# Reading an antibody interface on a DUF192 protein

The surface this binder covers consists of short strands, their neighboring loops and a small part of a helix. It offers aromatic and aliphatic side chains beside a stretch rich in positive charge. The target is a DUF192 domain-containing protein from Burkholderiaceae, and the binder is an antibody Fv. Every structure and effect described here is predicted, and none rests on measured data.

Target sequence: MRFACLKVEGRDAGISVSITQTVRERMRGLLGRDSLPAGEALLLERCGSVHTFGMRFEIDVLFLDRRERVVAIHHDVRKHRVLFNLRAVHTLEMPAGAARARGLAVGDCLVFEAAS

Starting binder: VH: QVQLQQSGPRLVRPSQTLSLTCAISGDSISRIGSIWSWIRQSPSRGLEWLGRTFYLNYWSNYYAVSVKSRITVNPDTSRNQFTLQLNSVTPEDTALYYCARANAVDGEGPRFDYWGQGTLVTVSS VL: QSALTQPASVSGSPGQSITISCTGTSSDVVDFDDVSWYQQHPDKAPKVLLYDVNKRPSGVSSRFSGSKSGNTASLTISGLQAEDQADYHCSSWALKDRFVFGGGTKLTVL

Predicted complex (target, then binder):
């Protein structure tokens, strides 16, 4: 796992992002966790799809293109779902409601800055 | 048109392995949003979901707790089919076995929209 | 015992409306926002009628409708026809990603 701070259209979103680096990390995702704390998110690099089988809570799912621009947002994704987007290169998972709370919109440019 | 064609033996001895195959036409076993399951039906237990596999960047398998120690569901992309292996069978495994596709696209709930023809398997000496 | 309880049988006359219930047990938490209903004629595989409580797949008659309240989901068949004589199974997700079916209800059309 790498760690970064999320910026949305140049603004600090106050969100700490864990970034997957291995196939095992992408496969595991958020499985086995009871929650994703407010202010945390998971980025699945090189991953245009996600499923919520085995999840214990709901999430927001954002699909990002190669330039890390938001191409789709799915709010309050329930368990036992499959989502994908053909334009997506990366997938960002957030606590349910976090995308709205941060005013995230389709077309937003996201930047993941390494924690210093 | 999606079709699921089952094959495999109808009689299996206790303690042996039950193996069934489900061949898929009109869809790809690796199509995103298609979930491939085995379900069995008996008078005493009704419909019982056994397990599933699907492809989403990797193969994800999950099995019902009641059979988890004895079951394997294996996808085969080259033949566009998937198999059920159930080890150490007993007469309580006697049932009508179905393979089925659950459709789970665009964040909607999965539903079993295509089923195989069913294979009645008897476990008996 | 199933985590979902259905009546063993119901009956109705052509043209009537009937309702089949599906109730969760207290020992197994079932997500009633994910309820599906399946119709099964003799010697045939089940066919999905409803999913996500009340959504109908393409090709399913609007005579079939679904609802939920608390720990109970309901399938309602309006304008009952002879072809509706079949077994009906509810299903949903229980804890630990278990997929479960109800015991089934035999509908007789008199």
């Amino acid at each position: 796992m790498r760690f970064a701070c999320l910026k949305v259209e140049g603004r600090d979103a106050g969100i700490s992002v864990s970034i997957t680096q291995t196939v095992r990390e992408r496969m595991r995702g958020l499985l086995g966790r009871d929650s994703l704390p407010a202010g945390e998110a998971l980025l699945l690099e090189r991953c245009g799809s996600v499923h919520t089988f085995g999840m214990r809570f709901e999430i927001d799912v954002l699909f990002l293109d190669r330039r890390e621009r938001v191409v789709a947002i799915h709010h309050d994704v329930r368990k036992h779902r499959v989502l994908f987007n053909l334009r997506a290169v990366h997938t960002l998972e957030m606590p349910a409601g976090a995308a709205r709370a941060r005013g995230l919109a389709v077309g937003d440019c996201l930047v993941f800055e390494a924690a210093s | 048109q999606v079709q699921l064609q089952q094959s495999g033996p109808r009689l299996v001895r206790p303690s042996q392995t039950l193996s069934l195959t489900c061949a898929i036409s009109g869809d790809s076993i690796s199509r995103i949003g298609s979930i491939w399951s085995w379900i069995r039906q008996s008078p005493s237990r009704g419909l019982e979901w056994l397990g599933r596999t699907f492809y989403l960047n990797y193969w994800s398998n999950y099995y019902a707790v009641s059979v988890k120690s004895r079951i394997t569901v294996n996808p085969d992309t080259s033949r566009n089919q998937f198999t059920l292996q159930l080890n150490s069978v007993t007469p309580e495994d006697t049932a009508l076995y179905y393979c089925a596709r659950a459709n789970a696209v665009d964040g909607e709930g999965p539903r079993f929209d295509y089923w195989g023809q069913g294979t009645l398997v008897t476990v008996s000496s | 015992q199933s985590a979902l309880t259905q009546p063993a049988s119901v009956s109705g006359s052509p043209g009537q409306s009937i309702t089949i219930s599906c109730t969760g047990t207290s020992s197994d938490v079932v997500d009633f926002d994910d309820v599906s209903w399946y119709q099964q004629h003799p010697d045939k595989a089940p066919k999905v009628l409803l999913y996500d409580v009340n959504k109908r797949p393409s090709g399913v008659s609007s005579r079939f409708s679904g609802s939920k309240s608390g720990n109970t989901a309901s399938l309602t068949i309006s304008g009952l026809q002879a072809e509706d004589q079949a077994d009906y199974h509810c299903s949903s997700w229980a804890l630990k990603d278990r997929f479960v079916f109800g015991g089934g209800t035999k509908l007789t059309v008199l």

Binder residues are marked HC for the heavy chain or LC for the light chain, and unmarked residues belong to the target. Numbering runs sequentially along each chain and follows no antibody scheme.

At the start, HC F54 and HC L56 in CDR-H2 together cover S49, V50, H51 and F53, while HC I32 rests on F84 and HC A104 on V82. LC W93 lies against F53 and H80. On the charged side, LC D31, LC D34 and LC D52 form salt bridges with R78, R81 or both. Each mutant is built from, and compared with, the best design so far, called the template.

## 1. HC Y58->V + LC W93->Q

Carrying HC Y58->V + LC W93->Q, the binder is predicted to be far weaker than the template. HC Y58 lies against M27 and hydrogen-bonds to its backbone and to H51, while LC W93 covers F53 and H80. The mutant cannot be placed reliably on the target, so its contacts are unknown. Removing two large rings plausibly strips away important packing, though their separate costs are unresolved. The template stays.

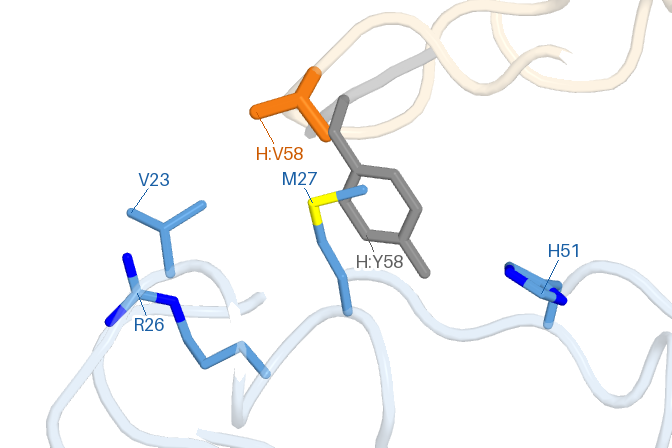
HC Y58->V beside target V23, R26, M27 and H51, with the old side chain gray, the new one orange and target residues blue. The close-ups each come from a single predicted structure, whose polar contacts are dashed; the text follows the consensus of the predictions, so the two can differ.

## 2. HC E108->R

Against this target, HC E108->R has essentially no predicted effect. Reversing a charge near R81 might seem costly, but both glutamate and arginine only graze that residue from this CDR-H3 position, which may explain the tolerance. The substitution is not kept.

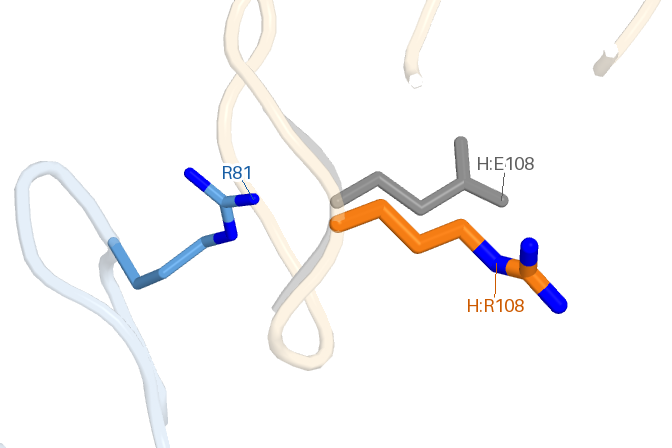
HC E108->R beside target R81.

## 3. LC V30->E

After LC V30->E, the binder is expected to show about the same affinity as the template. The CDR-L1 valine has no lasting target contact, whereas glutamate forms a salt bridge with K79. An exposed ion pair often barely repays the cost of displacing water from its charges, and that may be the case here. The template is unchanged.

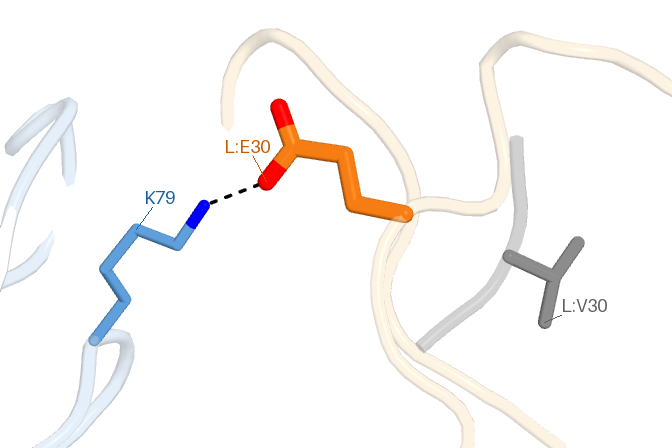
LC V30->E beside target K79.

## 4. HC G109->Q

With HC G109->Q on the binder, predicted affinity increases relative to the template. Glycine and glutamine both merely brush R81, so direct contact does not explain the gain. Elsewhere, LC D52 moves its salt bridge from R81 to R78, and LC D33 stops packing against R78. Glutamine allows fewer backbone shapes than glycine and may steady CDR-H3. This mutant becomes the template.

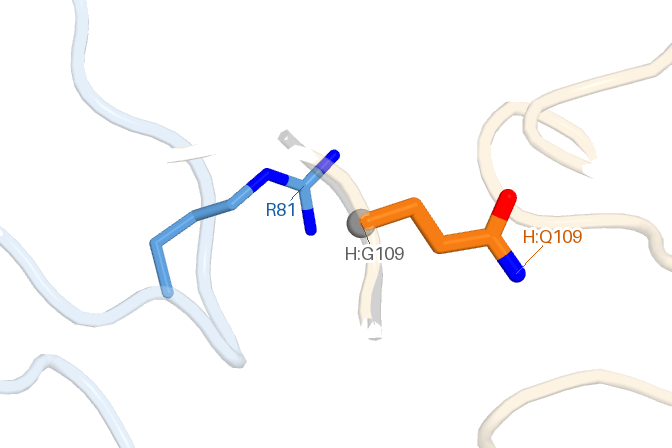
HC G109->Q beside target R81.

## 5. LC F99->W

The predicted outcome of LC F99->W is a gain in binding. Neither ring makes sustained contact with the target from this CDR-L3 position. HC P110 settles against H80, as it does in the starting design, and LC D97 loses its hydrogen bond to the G54 backbone. The larger ring may support the binding loops from within the antibody, but the contacts leave the cause open. The substitution is carried forward.

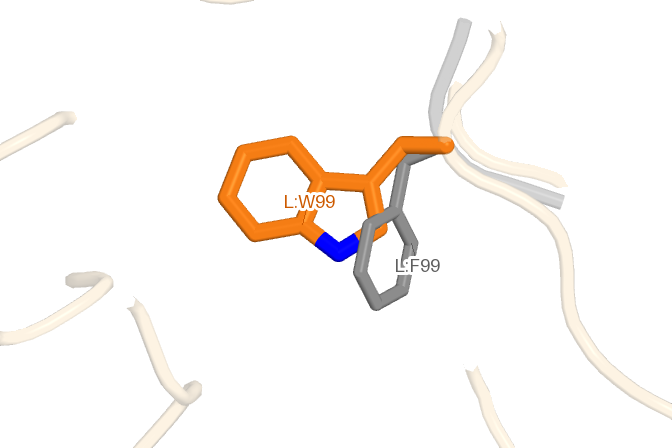
LC F99->W, with no target residue near enough to be drawn.

## 6. HC E108->K + HC Q109->G

Carrying HC E108->K + HC Q109->G, the binder is predicted to be weaker than the template. Both positions remain at the fringe of R81, and LC D52 regains its salt bridge to that arginine. Restoring glycine undoes an earlier gain, which makes it a reasonable suspect, although this pair alone cannot separate it from the lysine. Neither substitution is kept.

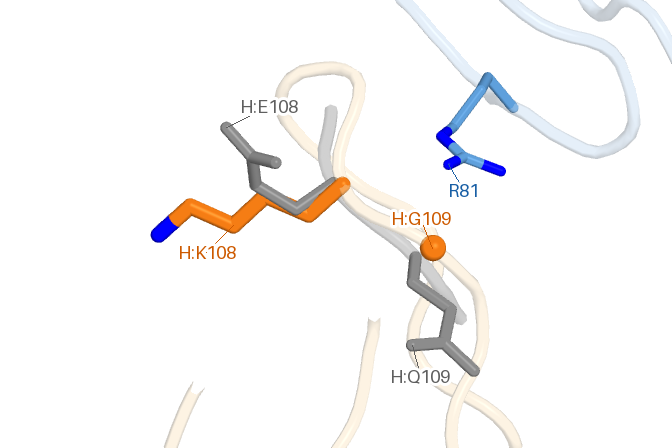
HC E108->K + HC Q109->G beside target R81.

## 7. LC D33->W + LC D97->N

For binding to this target, LC D33->W + LC D97->N is computed to be strongly unfavorable. LC D33 holds R78 through a salt bridge and a hydrogen bond from its own backbone. Tryptophan trades these for packing against E58, R78 and K79. LC N97 keeps the aspartate's hydrogen bond to H80, adds one to the G54 backbone and lies against F53 and H80.

Further contacts appear, including a salt bridge from LC D31 to K79, but HC Y58 loses its bond to H51 and HC P110 its packing on H80. The new contacts may be poor compensation for removing negative charge beside a basic surface, though neither substitution can be blamed alone. The template stays.

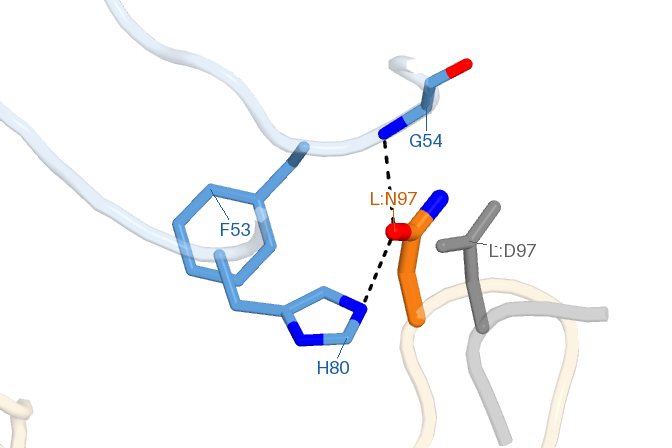
LC D97->N beside target F53, G54 and H80.

## 8. HC Q109->G

After HC Q109->G alone, the binder is expected to show a large loss in affinity relative to the template. Contact with R81 is marginal with either residue, while HC G107 gains a backbone hydrogen bond to R81 and LC D52 again pairs with it. These additions do not explain the loss, which fits the idea that glutamine helps shape the loop. The milder loss in mutant 6 hints that HC K108 partly offsets the glycine. HC Q109 is retained.

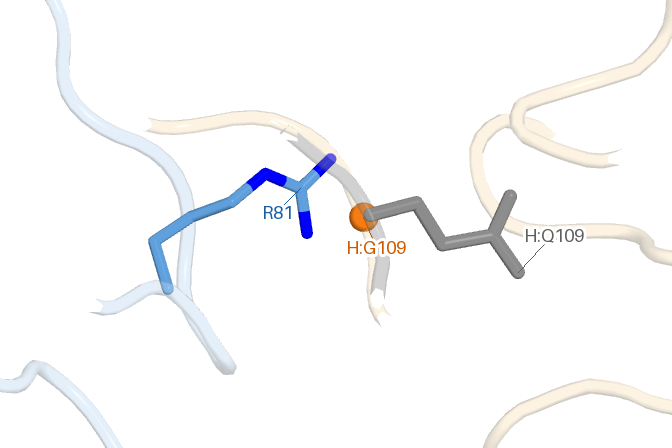
HC Q109->G beside target R81.

## 9. HC F54->L + HC G107->Y

In the mutant HC F54->L + HC G107->Y, modelled affinity falls far below the template's. Leucine keeps the phenylalanine's contact with F53 but gives up H51. HC G107 only skims R81, V82 and L83, whereas tyrosine presses on H74 and L83, hydrogen-bonds to H74 and uses its backbone to bond to R81.

Meanwhile, HC I35 loses its packing on F53, HC L56 its packing on V50, and HC Y58 its bond to the M27 backbone. Either the smaller leucine or the bulky tyrosine could be unseating the heavy chain. The pair is dropped.

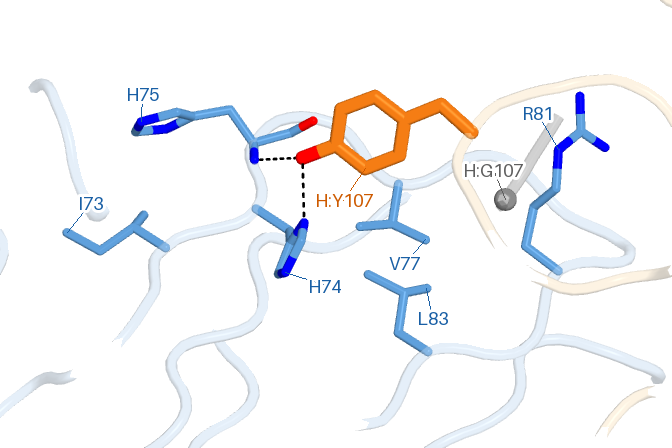
HC G107->Y, with the old binder laid onto the new pose, beside target I73, H74, H75, V77, R81 and L83.

## 10. HC V105->S + HC E108->R

The computed outcome of HC V105->S + HC E108->R is a gain in binding. Before and after, HC position 105 only brushes F84 and HC position 108 only brushes R81, so the contacts offer no explanation. The arginine alone is neutral in mutant 2, but on a different template, so the gain could come from either substitution or from their combination. Both enter the template.

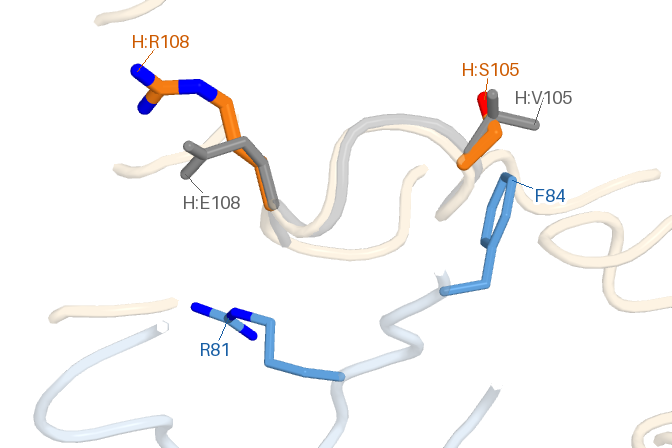
HC V105->S + HC E108->R beside target R81 and F84.

## 11. HC P110->H

Carrying HC P110->H, the binder is expected to be much weaker than the template. Proline rests against H80, and histidine keeps that contact while adding a hydrogen bond to the H80 backbone. The cost therefore probably lies elsewhere: proline restricts its own backbone and may hold CDR-H3 in a shape that suits the target. The proline stays.

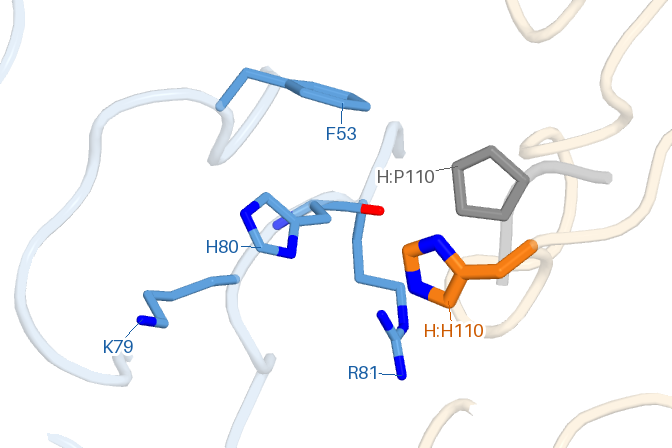
HC P110->H beside target F53, K79, H80 and R81.

## 12. HC N57->Y

Against this target, HC N57->Y is predicted to be about neutral. Asparagine hydrogen-bonds to S49. Tyrosine does too, while also lying against C47 and S49 and bonding to the backbones of G48 and S49. At R78, LC D33 gains a backbone hydrogen bond and LC D31 loses its salt bridge. Gains and costs may cancel, so a richer set of contacts need not mean a better design. The template is unchanged.

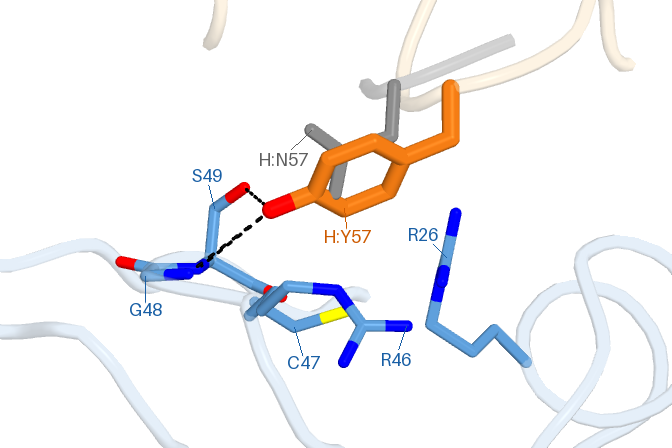
HC N57->Y beside target R26, R46, C47, G48 and S49.

## 13. LC W93->H

After LC W93->H, the binder is predicted to lose affinity relative to the template. Tryptophan spans F53 and H80 and hydrogen-bonds to H80, while histidine retains only the packing on H80. LC D97 gains a bond to the G54 backbone and packing against H80, apparently without making up the difference. This single substitution suggests that the ring needs to be broad enough to reach both target residues. Tryptophan is retained.

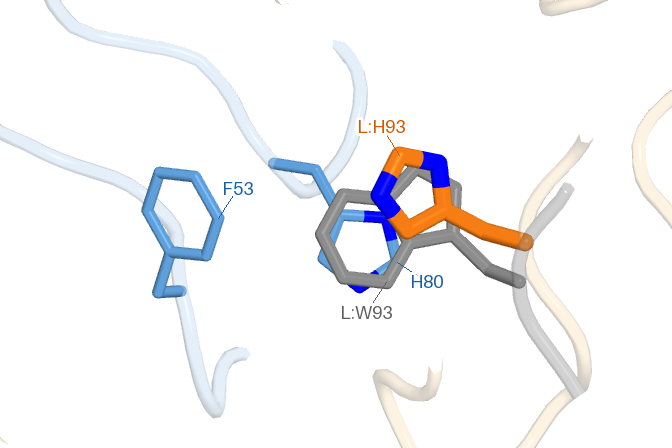
LC W93->H beside target F53 and H80.

## 14. HC F54->I + HC L56->T

With HC F54->I + HC L56->T on the binder, computed affinity decreases relative to the template. Isoleucine gives up the phenylalanine's packing on H51 and F53 and only grazes H51 and V82. Threonine still rests on H51 and bonds to S49 through its backbone, but loses the leucine's packing on S49 and V50. HC I32 now meets S49, and HC N57 meets C47. Thinner hydrophobic cover is a likely cause of the loss, though each substitution's share is unknown. The pair is not kept.

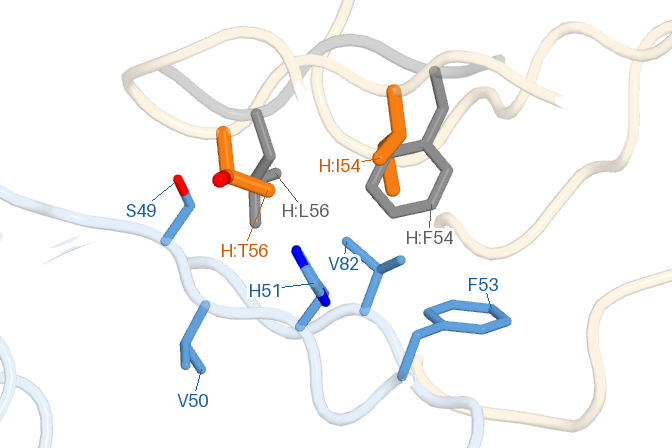
HC F54->I + HC L56->T beside target S49, V50, H51, F53 and V82.

## The final design

The best design is mutant 10, which differs from the start by HC V105->S + HC E108->R + HC G109->Q + LC F99->W. It is predicted to bind far better than the starting design, and its interface is modelled with confidence.

Final binder: VH: QVQLQQSGPRLVRPSQTLSLTCAISGDSISRIGSIWSWIRQSPSRGLEWLGRTFYLNYWSNYYAVSVKSRITVNPDTSRNQFTLQLNSVTPEDTALYYCARANASDGRQPRFDYWGQGTLVTVSS VL: QSALTQPASVSGSPGQSITISCTGTSSDVVDFDDVSWYQQHPDKAPKVLLYDVNKRPSGVSSRFSGSKSGNTASLTISGLQAEDQADYHCSSWALKDRWVFGGGTKLTVL

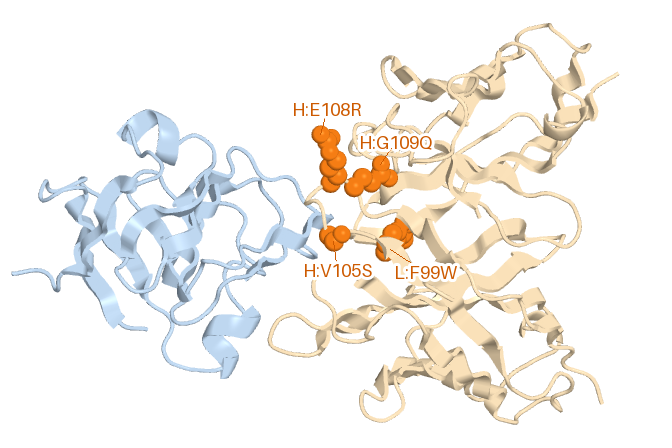
The whole final complex, with the target pale blue, the binder pale orange and the side chains that differ from the start as orange spheres.

## What this target wants from a binder

The predictions favor broad aromatic and hydrophobic cover over H51, F53 and H80. The clearest case is tryptophan at LC 93. Phenylalanine at HC 54, leucine at HC 56 and tyrosine at HC 58, which also reaches M27, appear worth keeping, although their evidence comes from paired substitutions. Opposite R78 and R81, the favored design keeps acidic side chains at LC 31, LC 33 and LC 34.

The predicted gains come from positions with little or no target contact, perhaps through loop shape. They favor glutamine over glycine at HC 109, tryptophan at LC 99, and serine at HC 105 together with arginine at HC 108. Proline is also preferred to histidine at HC 110.

The predictions argue against shrinking the central rings, loosening CDR-H3 or giving up light-chain aspartates for extra packing. They also give no reason to add contacts for their own sake, since a new salt bridge to K79 or extra hydrogen bonds around S49 leave expected affinity about where it is.